Scientist: How does a binder grip a site where exposed aromatic rings lie among polar side chains and backbone groups? The target is a DUF4240 domain-containing protein: MTDDGRRDLARMRASARVWPELRCEPGPDAGFPEDVNFERRAEVLRALQHDRRPGDLELVRWLLAQEVAQCRRSWGLAEETQLAGYLLAEYRQVEDVWLQWDLKSANFDTQCGYDGLYLVAAGVTATIEFVRASEHADRDAVLAYLHNADGVPEWSEPELAAWFAARREWFPATPG

The starting minibinder has 65 residues: KLVAEYTNEELLEHALAIVGWARAGKVSEEKAYFLIENALSFLDFETADPEEVEEVLEWIREYER

A model of the two together, with the target as the first chain:
């Protein structure tokens, strides 16, 4: 975490007009799928890791949406992209299943390496009930994804709790 | 596009692009290795283009050395 990340976080909290300064944006080399603001967003995410607040929900949603845009243009899954998803997961909002699905399905590497448990952060049963009742275009794909071949939920509430414990250890709130 | 829909040609194109970026210093070798190994885990080696496979494997052997 740098002083620049803390400064940008403070600016972004103070005004949503700042947010576009950190949007996913292509670089000058058309042959390389660069996002020129990736490192600036990463520093803000690291600042949020150590100072997340209840009022940051919309900011964290926006930051994860930029990671989705980046992943859709490129390959890979960065640690800071996973951090953005984890920070959102801690708010436990069932409607964020769609944004988490956007990231999970964004490219080859996110499909392989981004945990499915991000999708059910609000609770396994709660998320499935929410998705089943939804009219979202991805409803059927997400419902299928959330169940195993036997039609039983892929993950349990204890697995989700253990997953959060592991994520908190990997992304500790206290600088170390 | 879903992971199951990737062909050998697409997987090797992905892996070779990463090799090129690693050689150009645009991606760290550690990150490139992880991404390439992940792509190769889905490759059907029996039907893949052996020259492209060998190019990717040569890079991996150099990295592991």
């Amino acid at each position: 975490m740098t002083d620049d990340g803390r400064r940008d976080l403070a600016r972004m909290r103070a005004s949503a007009r700042v947010w576009p300064e950190l949007r996913c944006e292509p670089g000058p080399d058309a042959g390389f799928p660069e996002d020129v603001n990736f490192e600036r967003r990463a520093e803000v995410l690291r600042a949020l890791q150590h100072d997340r607040r209840p009022g940051d929900l919309e900011l964290v949603r926006w930051l994860l949406a930029q990671e989705v845009a980046q992943c859709r243009r490129s390959w890979g899954l960065a640690e800071e992209t996973q951090l953005a998803g984890y920070l959102l997961a801690e708010y436990r909002q069932v409607e964020d299943v769609w944004l988490q699905w956007d990231l999970k399905s964004a490219n080859f590497d996110t499909q392989c390496g981004y945990d499915g448990l991000y999708l059910v952060a609000a609770g396994v049963t709660a998320t499935i009930e929410f998705v089943r009742a939804s009219e979202h275009a991805d409803r059927d794909a997400v419902l299928a994804y959330l169940h195993n071949a036997d039609g039983v939920p892929e993950w349990s509430e204890p697995e989700l709790a253990a997953w959060f414990a592991a994520r908190r250890e990997w992304f500790p709130a206290t600088p170390g | 596009k879903l992971v199951a829909e990737y062909t050998n040609e697409e997987l090797l194109e992905h892996a070779l692009a990463i090799v090129g970026w690693a050689r150009a210093g645009k991606v760290s070798e550690e990150k490139a290795y992880f991404l390439i190994e992940n792509a190769l885990s889905f490759l059907d080696f029996e039907t893949a283009d052996p020259e492209e496979v060998e190019e990717v494997l040569e890079w991996i052997r150099e990295y592991e050395r």

Colleague: It has to cover greasy surface without leaving polar groups unpaired. All structures and binding effects here are predictions, not measurements.

Scientist: Does Y to R at position 6 impair binding?

Colleague: Yes, predicted binding is impaired. The binder's loop residue Y6 rests against target F108. Arginine may replace that ring contact poorly, but the variant cannot be placed reliably.

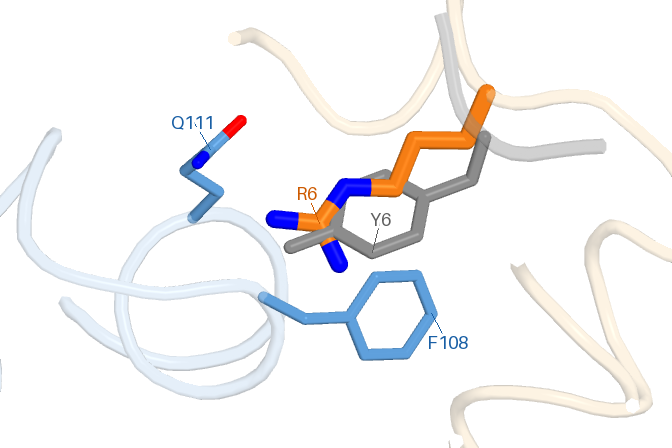
Y to R at position 6, with the old side chain gray, the new orange, and target F108 and Q111 blue. The close-ups each come from a single predicted structure, whose polar contacts are dashed; some don't hold up in repeat predictions, and the text doesn't count them.

Scientist: After L to V at position 11 and A to V at position 39, does the binder attach better?

Colleague: No, it is expected to attach less well. Binder L11, in helix 1, leans on target F108, which A39 grazes from helix 2. The new pose is uncertain, and neither change can be singled out.

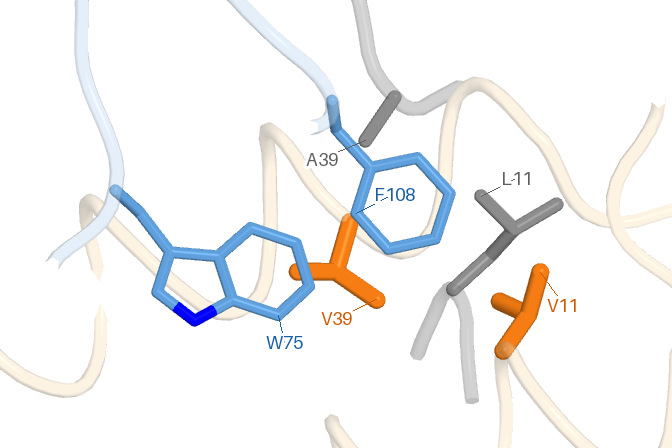
L to V at position 11 and A to V at position 39, near target W75 and F108.

Scientist: Would L to F at position 35 make binding weaker or stronger?

Colleague: Probably neither; the predictions are roughly equal. Binder L35 covers target G76 and D109, and the ring's placement is unresolved. The starting design remains the current lead.

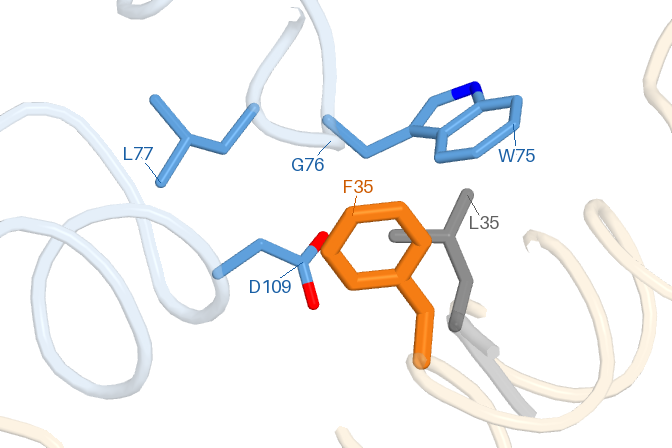
L to F at position 35, near target W75, G76, L77 and D109.

Scientist: After V to I at position 3 and K to Y at position 31, does it bind more or less avidly?

Colleague: More avidly, the predictions suggest. Binder I3 keeps valine's contacts with target F108, Q111 and C112. Where K31 had no steady partner, Y31 hydrogen-bonds to the target's L77 backbone. Either change could be responsible, and both carry forward.

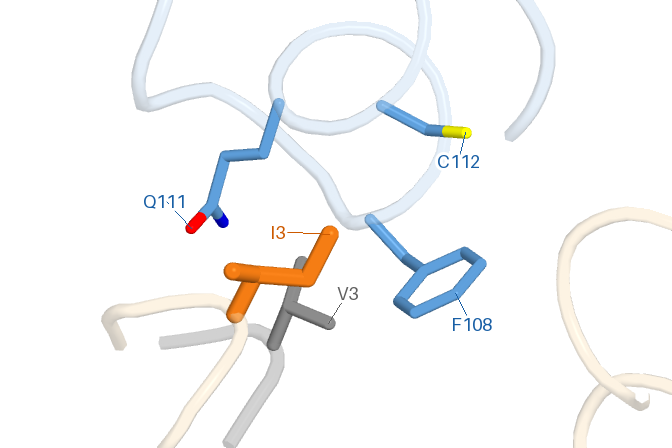
V to I at position 3, near target F108, Q111 and C112.

Scientist: Does K to R at position 1 help or hurt?

Colleague: Neither, as modelled. Both residues bond to target Q111 through their backbone, which plausibly makes the side chain unimportant here. K1 stays.

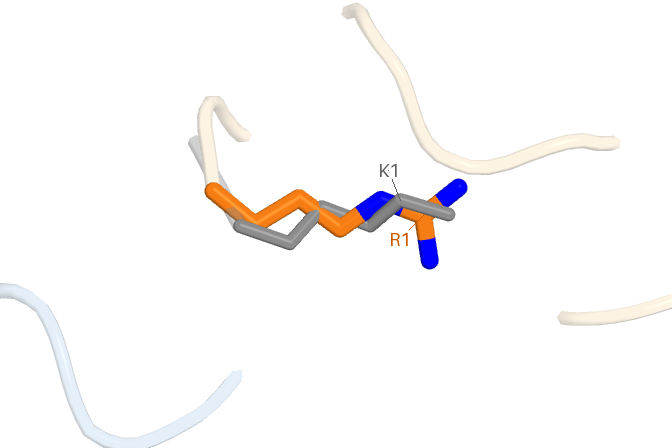
K to R at position 1, with no target residue close enough to draw.

Scientist: Does A to R at position 17 impair binding?

Colleague: No, predicted binding improves greatly, and R17 joins the current lead. A17 had no steady contact, and R17 only brushes target E34, too little to explain the gain. The benefit may be indirect: binder H14 now meets target D109, and binder Y31 meets target F32 and L77, although binder K26 loses its salt bridge.

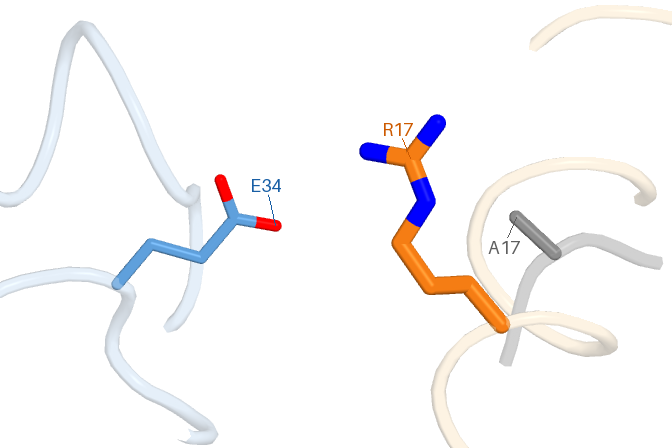
A to R at position 17, near target E34.

Scientist: After F to E at position 34, does the binder attach better?

Colleague: No, less well in the prediction. Neither residue steadily touches the target, but binder H14 loses target D109 and binder Y31 loses target F32. The ring may support that arrangement indirectly.

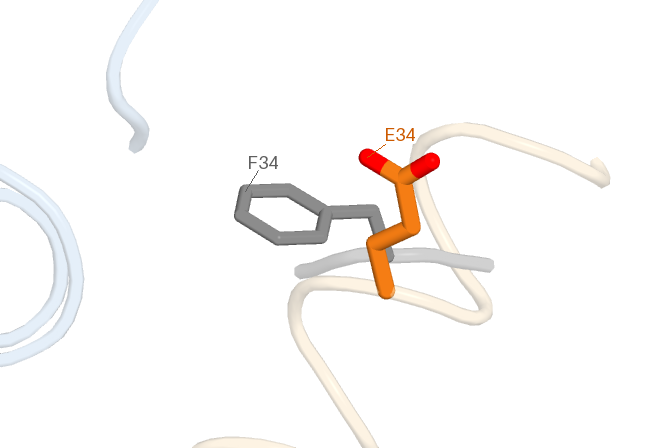
F to E at position 34, with no target residue in range.

Scientist: Would L to V at position 2, L to M at position 35 and A to V at position 39 make binding weaker or stronger?

Colleague: Weaker, most likely, by the predictions. Position 2 still grazes target Q111, and V39 settles against target F108. M35 keeps target D109 but trades F32 and G76 for C112, while binder Y31 loses its bond to target A78. The losses may outweigh the new packing.

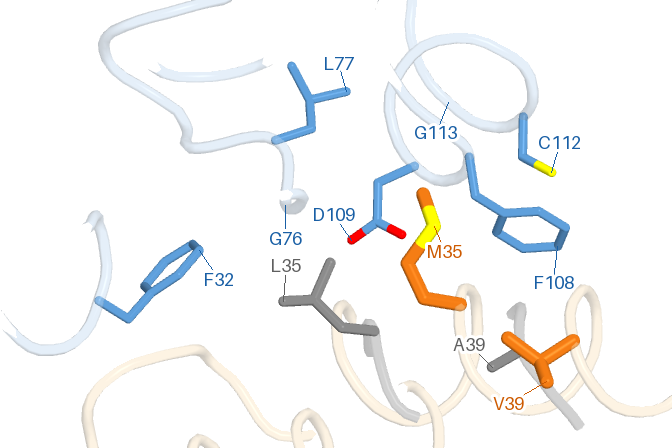
L to M at position 35 and A to V at position 39, with target residues including G76, F108, D109 and C112.

Scientist: After L to A at position 2, L to F at position 11 and R to T at position 17, does it bind more or less avidly?

Colleague: Far less avidly, as computed, with no dependable pose. L2 only skimmed target Q111. Crowding at target F108 or removal of the helpful R17 could explain it, but this round cannot separate them.

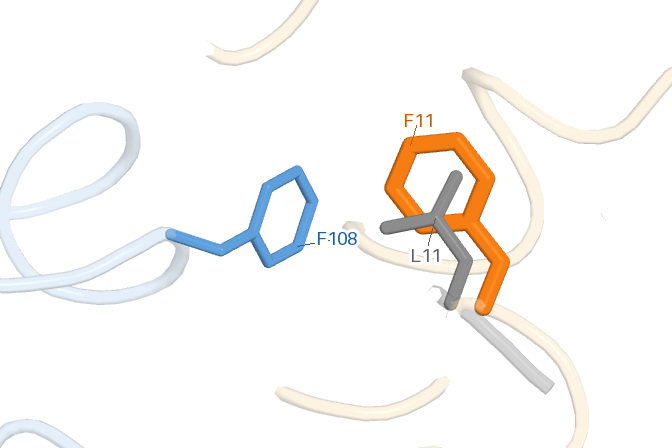
L to F at position 11, near target F108.

Scientist: Do E to I at position 10, Y to F at position 31 and A to E at position 39 help or hurt?

Colleague: They hurt predicted binding badly, and the pose is uncertain. E10 only grazed target W75. Binder Y31 bonded to the backbone of target L77 and A78, and phenylalanine lacks its hydroxyl. E39 may also put a charge beside the target's greasy F108.

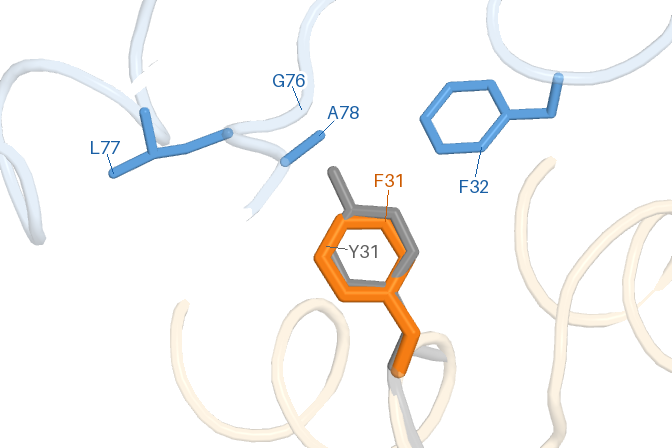
Y to F at position 31, overlaid on the earlier pose, with target F32, G76, L77 and A78.

Scientist: Does L to I at position 11 impair binding?

Colleague: No, it improves predicted binding and is kept. I11 still contacts target F108, but the pose shifts: binder H14 reaches that ring too, R17 reaches target W75, and Y6 bonds to target Q111 while giving up other contacts. Branching nearer the backbone may reseat the helix.

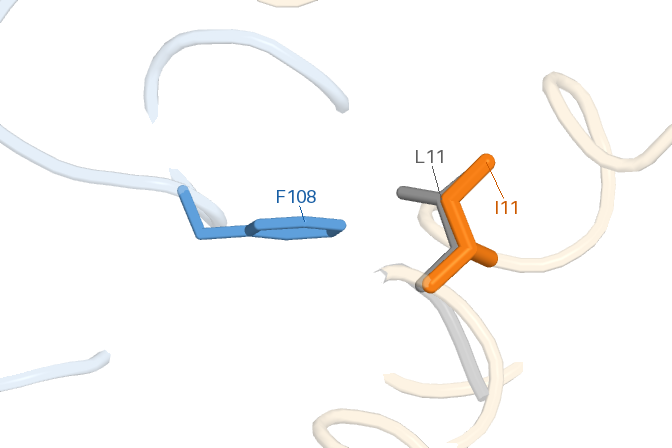
L to I at position 11 beside target F108, with the old binder overlaid on the new pose.

Scientist: On this current lead, does F to E at position 34 make it attach better?

Colleague: No, it is predicted to attach far less well. Binder F34 now lies against target L77, and glutamate loses that contact, as does binder Y31. Removing direct hydrophobic packing may explain the larger penalty this time.

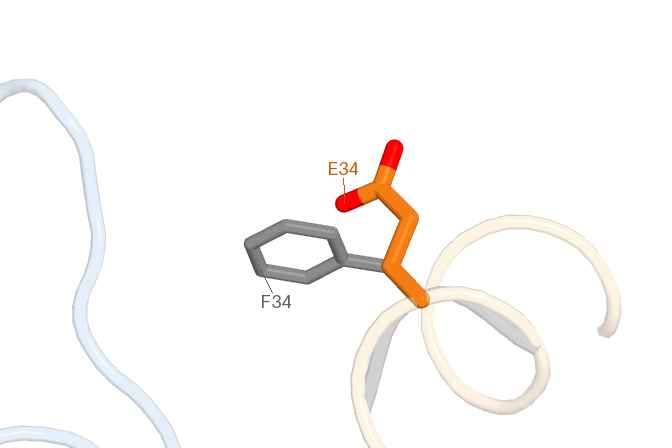
F to E at position 34, with the old binder overlaid on the new pose and no target residue in range.

Scientist: Would E to P at position 29 make binding weaker or stronger?

Colleague: Weaker is the expectation. Neither residue has a steady target partner, but binder R17 loses target W75 and binder V27 loses target F32. Proline may distort the beginning of helix 2.

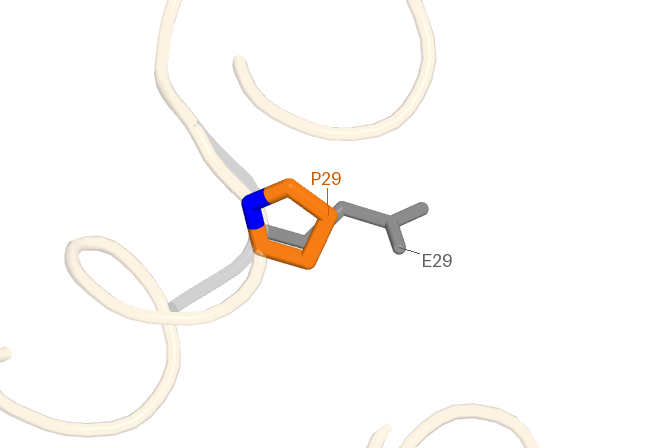
E to P at position 29, with no target residue nearby.

Scientist: After L to D at position 2, F to L at position 34 and F to A at position 42, does it bind more or less avidly?

Colleague: Less avidly, the modelling suggests. These positions lose their packing against target W101, L77 and C112, respectively, and the pose shifts. Binder A42 finds target F108, apparently too little compensation.

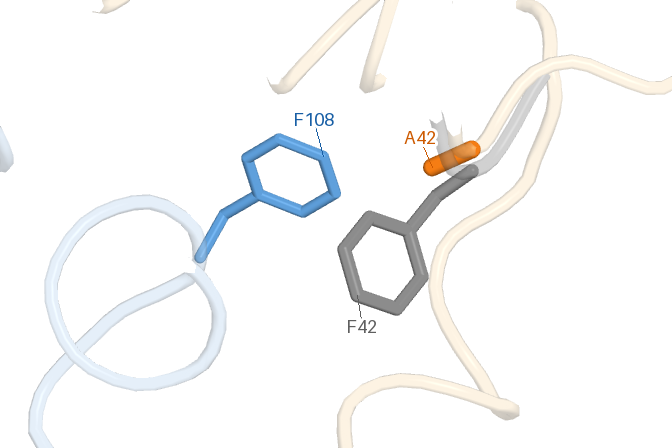
F to A at position 42 beside target F108, with the old binder overlaid on the new pose.

Scientist: Does G to A at position 20 help or hurt?

Colleague: It helps predicted binding and carries forward. Neither residue steadily contacts the target, so alanine may act by stabilizing helix 1. Binder I18 and L35 gain contact with target W75, while R17 loses it.

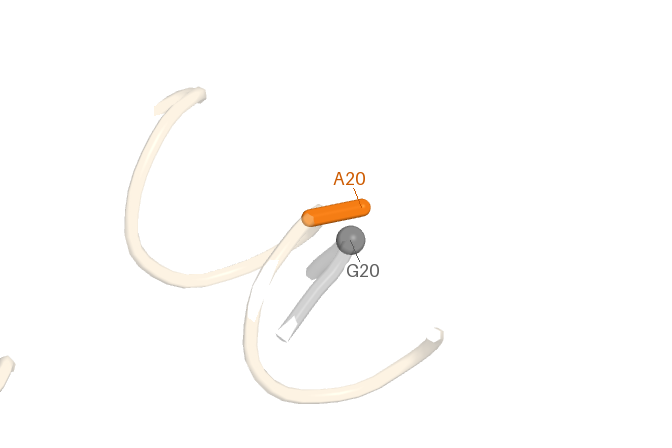
G to A at position 20, with no target residue nearby.

Scientist: Do Y to K at position 6, I to V at position 11 and I to V at position 18 impair binding?

Colleague: No, computed binding improves, and all three are kept. K6 retains target F108 and hydrogen-bonds to target Q111. V11 only grazes F108, and V18 stays on target W75. The binder's N-terminus also rearranges, with K1 leaving target Q111 to bond with K104 and Y145. No single change can take the credit.

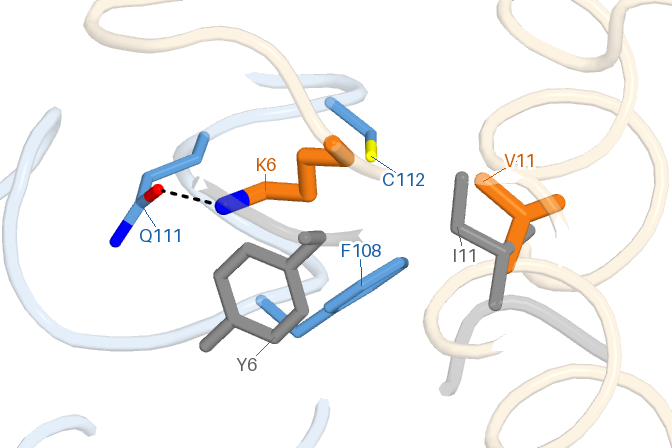
Y to K at position 6 and I to V at position 11, near target F108, Q111 and C112.

Scientist: After I to L at position 3, Y to F at position 31 and L to K at position 35, does it attach better?

Colleague: No, far less well in the prediction, with no trustworthy pose. Binder I3 was nestled among target W101, K104, S105 and Y145. Reshaping it, removing the Y31 hydroxyl, or bringing a charge against target W75 and G76 could each contribute.

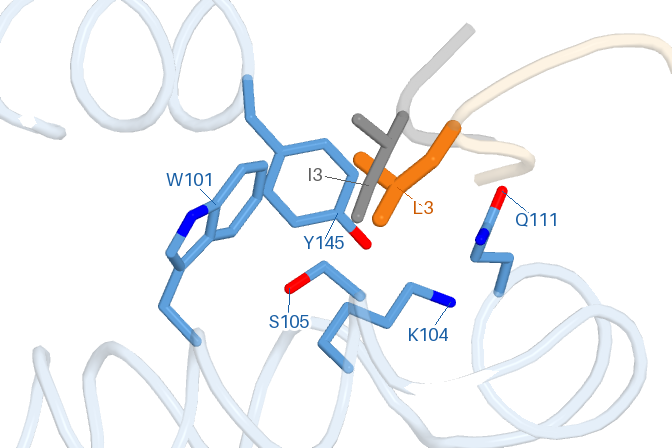
I to L at position 3, near target W101, K104, S105, Q111 and Y145.

Scientist: Which design is best overall?

Colleague: The one from round 16, with a confidently modelled interface and far better predicted binding than the start: KLIAEKTNEEVLEHALRVVAWARAGKVSEEYAYFLIENALSFLDFETADPEEVEEVLEWIREYER

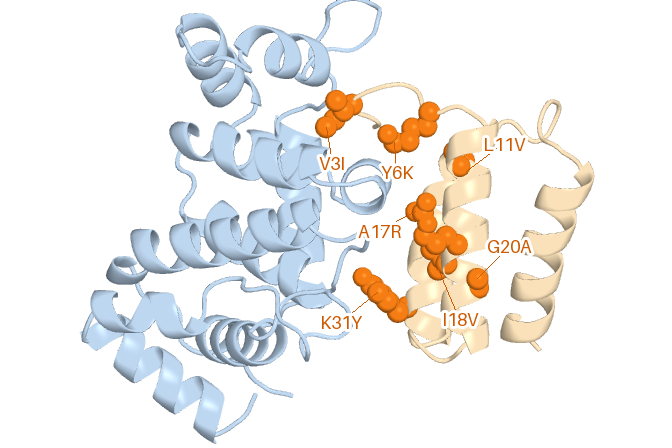
The final complex, with the target pale blue, the binder pale orange and changed side chains as orange spheres.

Scientist: So what does this target want from a binder?

Colleague: The predictions favor nonpolar cover for its rings: binder I3 against target W101 and Y145, binder V18, W21 and L35 around target W75, and binder V27 on target F32. Binder F34 and F42 add aromatic packing on target L77 and C112.

They also favor side chains that both pack and hydrogen-bond. Binder Y31, H14 and K6 do this with the target's L77 backbone, D109 and Q111, respectively, while binder K1 forms a salt bridge with target E154. In helix 1, arginine at 17 and alanine at 20 each improve predicted binding individually. Isoleucine beats leucine at 11, while valine there appears in both a losing and a winning combination.

The predictions argue against glutamate at 34, proline at 29 and, in the starting design, arginine at 6. Phenylalanine at 31, lysine at 35 and larger residues at 39 are suspect too, though they appear only alongside other changes.